# Mutating a nanobody against ribose-5-phosphate isomerase A

The target is ribose-5-phosphate isomerase A: MSIEDAKKAAAFQAVDENLKNHKIIGIGSGSTVVYAVKRIADWERKDLICIPSSFQATQLIVSNGLTLGSLDQYPKVDITFDGADEIDDDLNLIKGGGGCQVQEKILAYNSKRVIIVADFNKDSKILGEKWKKGVPIEVIPGAYVPIMKKIEEMKGVPTLRMGVNKAGPVITDNGNFIIDADFGLIKNPLNLELELIRIPGVVETGLFIDIANACYIGMEDGSVKEVMK

The starting nanobody, numbered sequentially along its chain: QWQLVESGGGLVQAGGSLRLSCTASGFNISKEDSAWYRQTAGNEREWVAFIISEKVQNYAKSVKGRFTISRDNAKNTVYLQMNSLKPEDTAVYYCATTPDEDSPGGRMHWGQGTPVTVSS

In silico complex, binder last:
């Protein structure tokens, strides 16, 4: 069974079970979210307002004929569908492989329910088990060197995320840099997030703690594993 | 031009079985993701089952273990085998299909529905 079929199954089941009568829908980022947005559009609801977490999410909403909205008009979101780079047994997440974790976390924080969709390659017992690219950390550009040194003091291995076809770093939708910080296995994600977020110049981390309400995970055998908080 | 026609609905006693059929015309159902939904009066449609491939079929919790979705590509038909029926399964059942994800911009097609009544 292909990974794409697993992503599709997770996204379809998540939307089909949870869209219900909700009207203000948060849209995350990533390849699995593409299938969720397509499925939302399949319902042909004309009353939906979709709030994007990123430039990609905006493009997905528009290209699927859905109505675009913002937190300025709709600061309380009914339900958000989003992906993850890794999920542990307690529904803690690593997100930000696409550099969108700030808006994704803002959107999730302002949502009544947060539903994560993923394939089996994201399903771990401990964060850092499968995702080896490090915790994505958005930082103010002028602070990136001091923050990298602090991460080294914390026993992490920091890497400034460099652009493709650009002689320079990735620039986020907020105009900031991304540091990918490898801490190996993350046995206490809450403590790590608290240590990182208090460093001056850190805008937000890719550690999503106590945010997800449910995860729908497409399994290798074609089933969909549902984990509730 | 594109059409989905459901059949096989009717009145059945609780504990009984029905097999719903959904036959496509004007397109090839083998290139579509197919699903069954149901609706009771005054309520939103709810998802029942979907089939993406021979190995990828999934079901709503309320029907898992009792209902089976399948597809016969030679007959261009999707089936829903409904066993151990309960009065709460009473609804209008709709077949729906959507193009493969490799065909962006495709739209979901809905049938007109087939009513199922399960008497206690």
């Amino acid at each position: 069974m292909s990974i794409e079929d697993a992503k599709k199954a997770a996204a379809f089941q998540a939307v089909d079970e949870n869209l219900k009568n909700h009207k203000i829908i948060g849209i995350g980022s990533g390849s699995t979210v593409v299938y969720a947005v397509k499925r939302i559009a399949d319902w042909e609801r004309k009353d939906l307002i979709c709030i994007p977490s990123s430039f990609q999410a905006t493009q997905l909403i528009v290209s699927n004929g859905l109505t675009l909205g913002s937190l300025d008009q709709y600061p309380k979101v009914d339900i958000t569908f989003d992906g993850a780079d890794e999920i542990d047994d307690d529904l803690n997440l690593i997100k930000g492989g696409g550099g969108c974790q700030v808006q994704e976390k803002i959107l999730a924080y302002n949502s009544k329910r947060v539903i994560i969709v993923a394939d089996f390659n994201k399903d771990s017992k401990i964060l850092g088990e499968k995702w080896k690219k490090g915790v994505p950390i958005e930082v103010i550009p002028g602070a990136y060197v001091p923050i990298m040194k602090k991460i080294e003091e914390m026993k992490g291995v920091p890497t400034l995320r460099m652009g493709v076809n650009k002689a320079g770093p990735v620039i986020t939708d907020n105009g900031n840099f991304i540091i990918d910080a490898d801490f190996g296995l993350i046995k206490n994600p809450l403590n790590l997030e608290l240590e990182l977020i208090r460093i001056p110049g850190v805008v937000e981390t890719g550690l999503f703690i106590d945010i997800a309400n449910a995860c729908y995970i497409g399994m290798e055998d074609g089933s969909v594993k549902e984990v509730m908080k | 031009q594109w059409q989905l026609v459901e059949s096989g609905g009717g009145l059945v006693q609780a504990g009984g079985s029905l097999r719903l059929s959904c036959t496509a015309s004007g397109f090839n159902i083998s290139k579509e993701d197919s699903a069954w939904y149901r609706q009771t009066a005054g309520n939103e449609r709810e998802w029942v089952a979907f089939i993406i491939s021979e190995k990828v079929q999934n079901y709503a919790k309320s029907v898992k273990g009792r209902f089976t979705i399948s597809r016969d590509n030679a007959k261009n038909t999707v089936y829903l085998q409904m066993n151990s029926l309960k009065p709460e399964d009473t609804a209008v059942y709709y077949c729906a299909t959507t193009p493969d994800e490799d065909s962006p911009g495709g739209r979901m097609h809905w049938g007109q529905g087939t009513p199922v009544t399960v008497s206690s």

Every structure and outcome here comes from a computational prediction of the interface, and none has been confirmed by experiment.

## N58M and G106D

In the nanobody's CDR2, N58 hydrogen-bonds to the backbone of target G222 and V224 and rests against V224. G106, in CDR3, only grazes target K38.

The double mutant ranks worse than the starting design, which remains the current lead. No reliable binding pose emerges. Methionine cannot replace asparagine's hydrogen bonds, a plausible cost, but the new charge at 106 could also contribute.

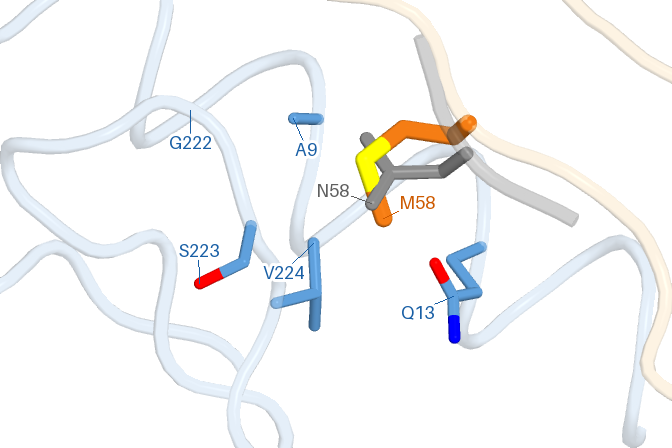
N58M near target G222, S223 and V224, with the old side chain in gray, the new one in orange and target residues in blue. Here and below, any dashes link polar atoms that lie close in one sampled model; only those that persist from model to model count as bonds in the text.

## E101G

This mutation removes a CDR3 side chain that lies against target Y35.

Predicted binding is reduced. G101 makes only glancing contact with target K38, although nanobody R107 now settles against target E44. Losing the Y35 contact probably outweighs that addition, and glycine may also loosen the loop.

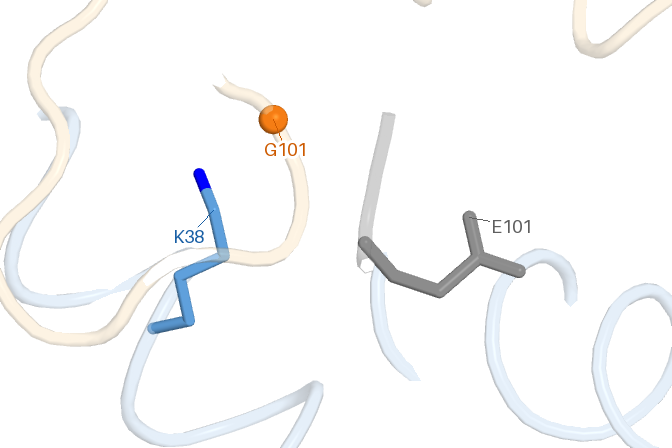
E101G beside target K38, with the earlier nanobody laid onto the new pose.

## R107L

R107, in CDR3, lightly brushes target E44. Leucine replaces its positive charge with a shorter hydrophobic group.

The mutant ranks worse. L107 finds no consistent partner, though nanobody T98 gains a hydrogen bond to target R39. Arginine may offer a useful attraction to the acidic E44 even with little direct contact.

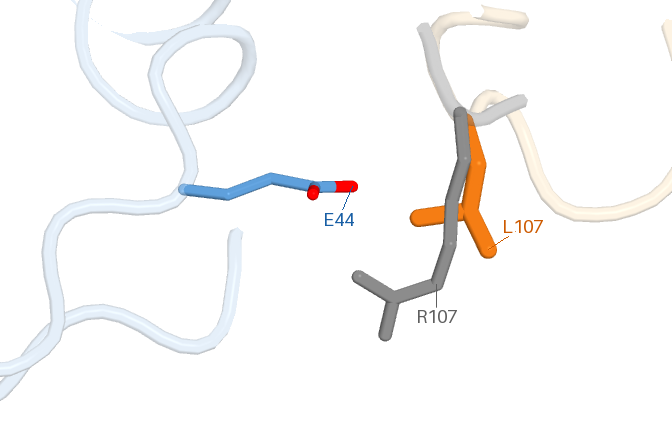
R107L shown with target E44.

## F50Y and T98V

F50, in CDR2, sits against the target's helical residues A9, F12 and Q13. T98, in CDR3, hydrogen-bonds to target K38 and D42.

The result is a large predicted loss, and the mutant cannot be placed with confidence. Tyrosine adds a hydroxyl where there may be no room, while valine removes one that can hydrogen-bond. Either could be responsible.

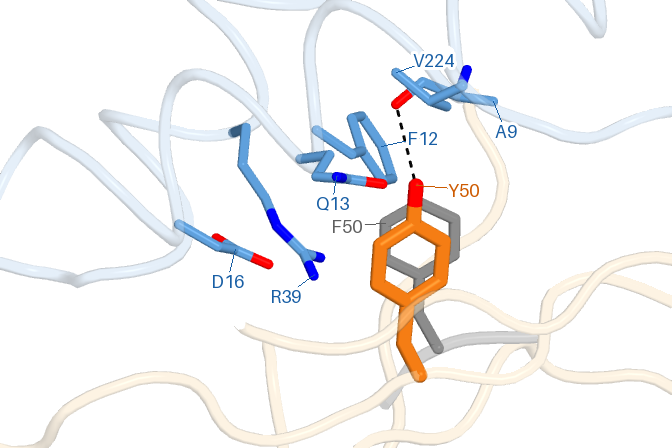
F50Y among target A9, F12, Q13 and D16.

## K55G and V56F

Both positions are in CDR2. K55 skims target D221 and G222, and V56 contacts target M1 and G222.

This mutant ranks far worse, with no dependable pose. Removing a lysine near an aspartate, making the loop more flexible and adding a bulky ring could each matter, and this pair cannot separate them.

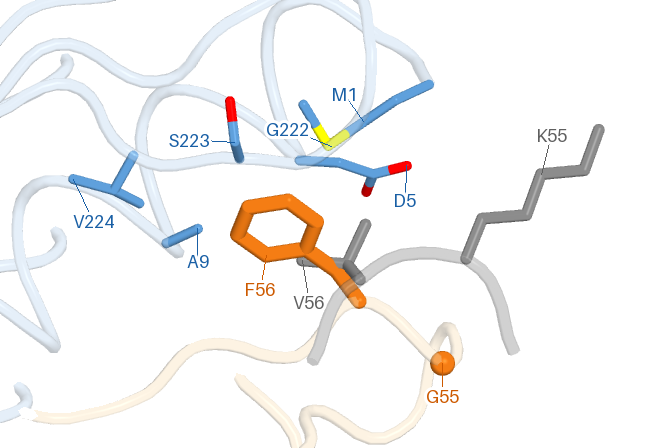
V56F and K55G near target M1, D5, A9 and G222.

## S53Y and G106V

Two small residues become larger. S53, in CDR2, has only faint contact with target D5, as G106 does with target K38.

The mutant is expected to be a much weaker binder. Its placement is uncertain, so contacts cannot explain the result, though crowding or a change in loop shape is possible.

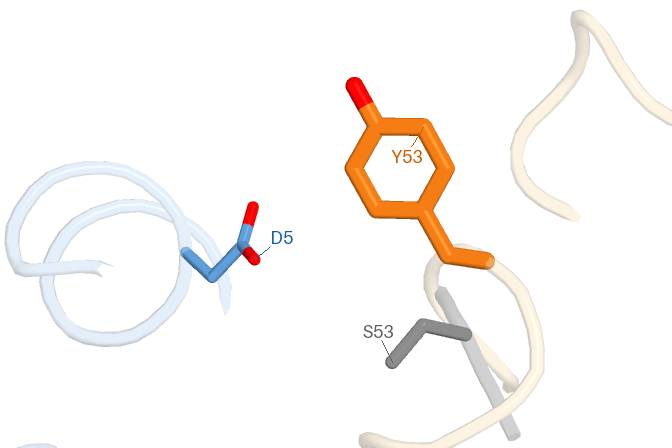
S53Y next to target D5.

## D100S

D100, in CDR3, forms a salt bridge with target K8, a lysine that nanobody D33 also pairs with.

Predicted binding is improved, and this mutant becomes the current lead. A backbone hydrogen bond now links position 100 to K8, and nanobody T98 gains packing against target D42. A second acid at K8 may have been unnecessary, and a small neutral residue may let CDR3 settle more comfortably.

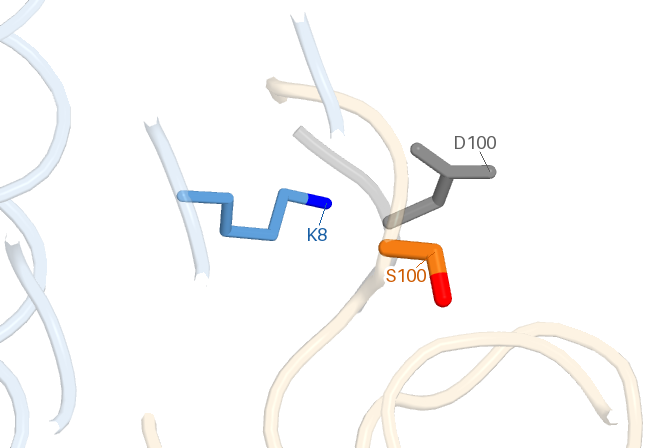
D100S beside target K8.

## G106S

In the current lead, G106 has no persistent contact with the target. Serine gives it a small polar side chain.

Predicted binding is essentially unchanged, so the mutation is not kept. S106 just reaches target K38 and D42, apparently too lightly to matter.

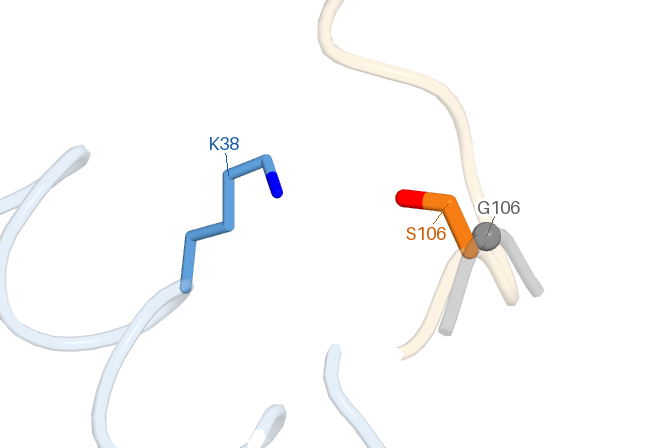
G106S shown with target K38.

## F50Y and I52M

These CDR2 residues share a target helix: F50 covers A9, F12 and Q13, while I52 covers K8, A9 and F12.

The pair ranks far worse than the current lead and yields no trustworthy pose. Both mutants containing F50Y have now fared badly, which casts suspicion on the hydroxyl. Neither isolates it, however, and flexible methionine may fit less well than branched isoleucine.

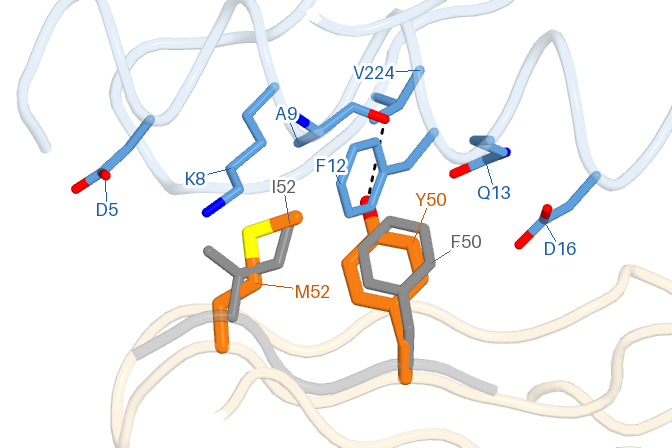
F50Y and I52M with target K8, A9, F12 and Q13.

## I52Y

Here I52 changes alone, putting an aromatic ring where isoleucine meets target K8, A9 and F12.

Predicted binding is sharply reduced. Y52 hydrogen-bonds to the backbone of target D5 and A9 and lies against D5, K8 and A9, but no longer against F12. Elsewhere, nanobody D33 loses its packing with target F12, T98 its packing with target D42, and N58 its hydrogen bond to target G222. The larger ring seems to win local bonds by disturbing the wider fit.

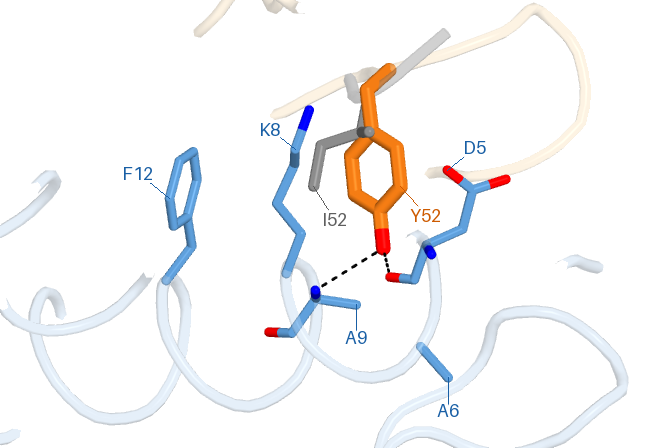
I52Y among target D5, K8, A9 and F12.

## D33I and R107H

D33, in CDR1, makes a salt bridge with target K8 and leans on target F12. R107 sits at the edge of contact with target D42 and E44.

A large predicted loss follows, with no convincing pose. Isoleucine cannot keep the salt bridge, a likely cost, although the shorter and mostly neutral histidine may add to it.

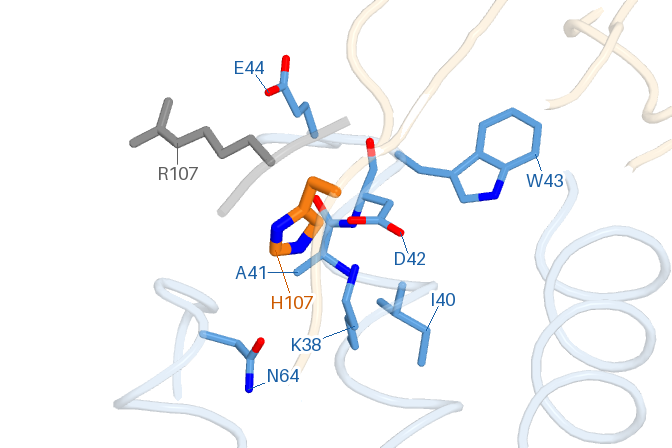
R107H near target A41, D42, E44 and N64, with the mutant laid onto the earlier design's pose.

## D33E

This mutation keeps the negative charge beside target K8 and F12 but lengthens the side chain by one carbon.

The mutant ranks far worse. E33 retains the salt bridge and contacts both K8 and F12, while nanobody T98 loses its packing against target D42. These modest changes hardly explain so large a drop, but the result suggests that length matters here even when charge is preserved.

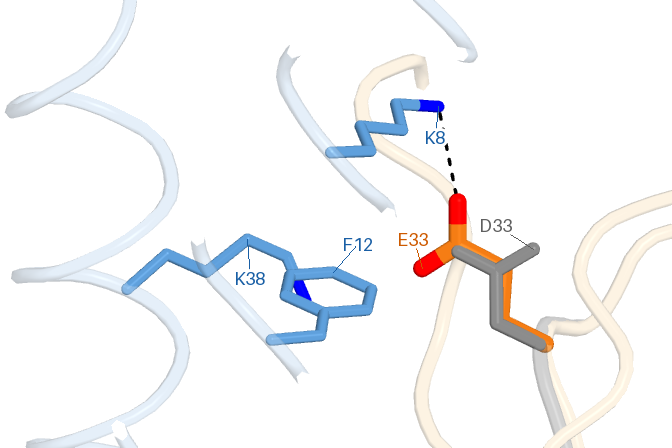
D33E with target K8, F12 and K38.

## D33M and T98L

Two polar residues become hydrophobic: D33, which engages target K8 and F12, and T98, which hydrogen-bonds to target K38 and D42.

Predicted binding is greatly reduced, and the pose is unresolved. Neither replacement can reproduce the polar bonds to those charged residues, so both may contribute.

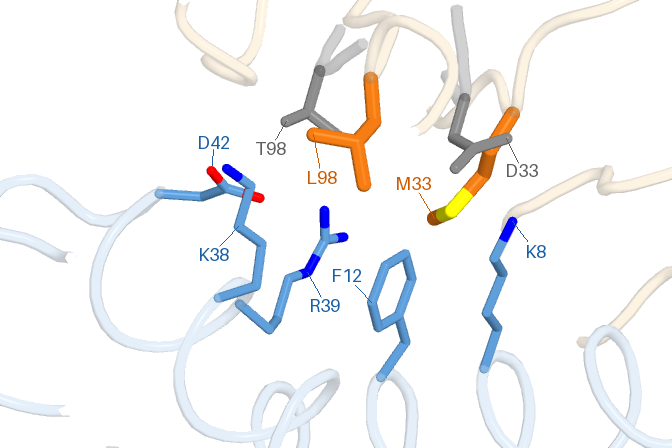
T98L and D33M with target K8, F12, K38 and D42.

## V56F and D102F

Phenylalanine enters two loops. V56, in CDR2, rests against target M1 and G222, while D102, in CDR3, only grazes target K38.

This mutant ranks better and becomes the current lead. F56 nestles against target D5, A6, A9 and G222, F102 lies against target V34 and K38, and nanobody K55 gains contact with target M1. Both rings plausibly bury more nonpolar surface, including the hydrocarbon stem of K38, but neither can take the credit alone. V56F is evidently compatible with a gain, so its earlier loss may reflect K55G or the different CDR3.

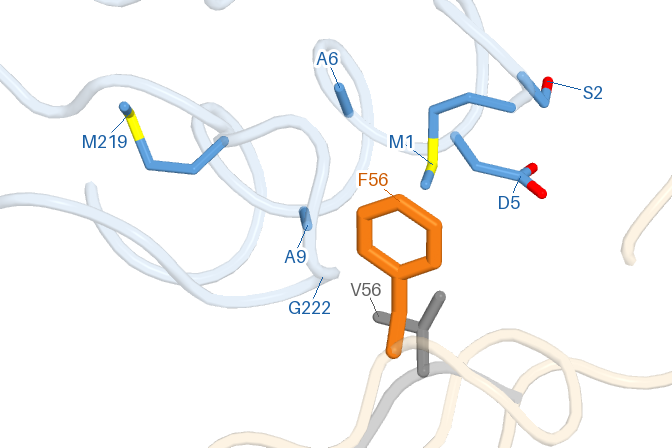
V56F among target M1, D5, A6, A9 and G222.

## G106S and M108F

In the current lead's CDR3, G106 brushes target K38 and D42, and M108 lies against target R39 and D42.

The mutant is expected to be a stronger binder, and both mutations are kept. S106 still makes only light contact. F108 retains methionine's partners, adds target W43 and forms a backbone-to-backbone hydrogen bond with D42. Since G106S alone was neutral in an earlier lead, F108 is the likelier source of the gain, perhaps through aromatic packing with W43.

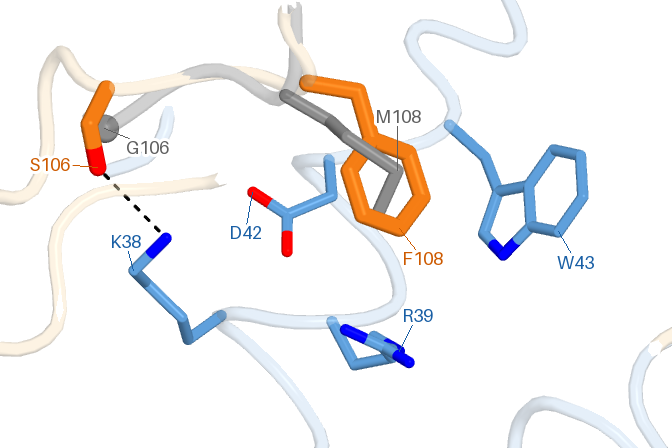
M108F and G106S with target K38, R39, D42 and W43.

## The final design: V56F, D100S, D102F, G106S and M108F

The best design ranks far better than the start and has a confidently predicted interface.

Its sequence is: QWQLVESGGGLVQAGGSLRLSCTASGFNISKEDSAWYRQTAGNEREWVAFIISEKFQNYAKSVKGRFTISRDNAKNTVYLQMNSLKPEDTAVYYCATTPSEFSPGSRFHWGQGTPVTVSS

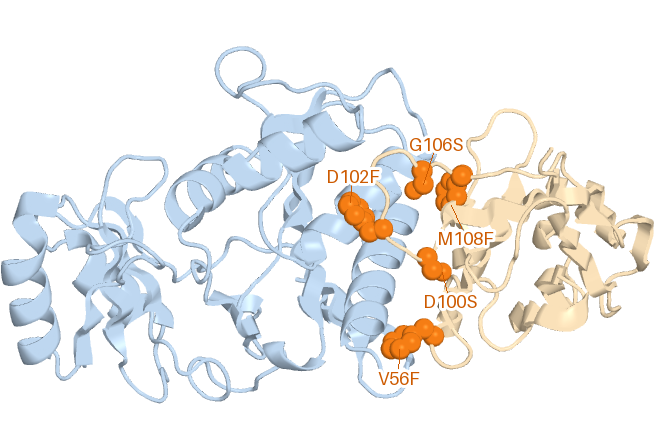
The final complex, with the target in pale blue, the nanobody in pale orange and the side chains that differ from the start as orange spheres.

## What this target wants from a binder

Along the target helix from D5 to E17, the predictions favor closely fitted hydrophobic side chains: nanobody W47, F50, I52 and F56. Beside them, position 33 does best as a short aspartate paired with target K8, while position 100 does better as serine than as another acid.

Polar contacts surround this patch. Nanobody N58 bonds to the backbone of target G222 and V224, and T98 to target K38 and D42. Mutants replacing either ranked worse, though always with a second mutation present. In the framework, Y37 bonds to target D16 and R39, and K61 pairs with target E226. Like W47, they were never varied.

Along target V34 to W43, the favored design places aromatic rings at CDR3 positions 102 and 108. Position 106 accepts glycine or serine. Arginine is preferred to leucine at 107, and in the final model it bonds to the backbone of target A41 and N64.

The predictions argue against lengthening D33, putting tyrosine at 52 or reducing E101 to glycine, and more tentatively against tyrosine at 50 or hydrophobic replacements at 33, 58 and 98. They favor preserving the fit around target K8 and F12 while extending aromatic packing from the surrounding loops.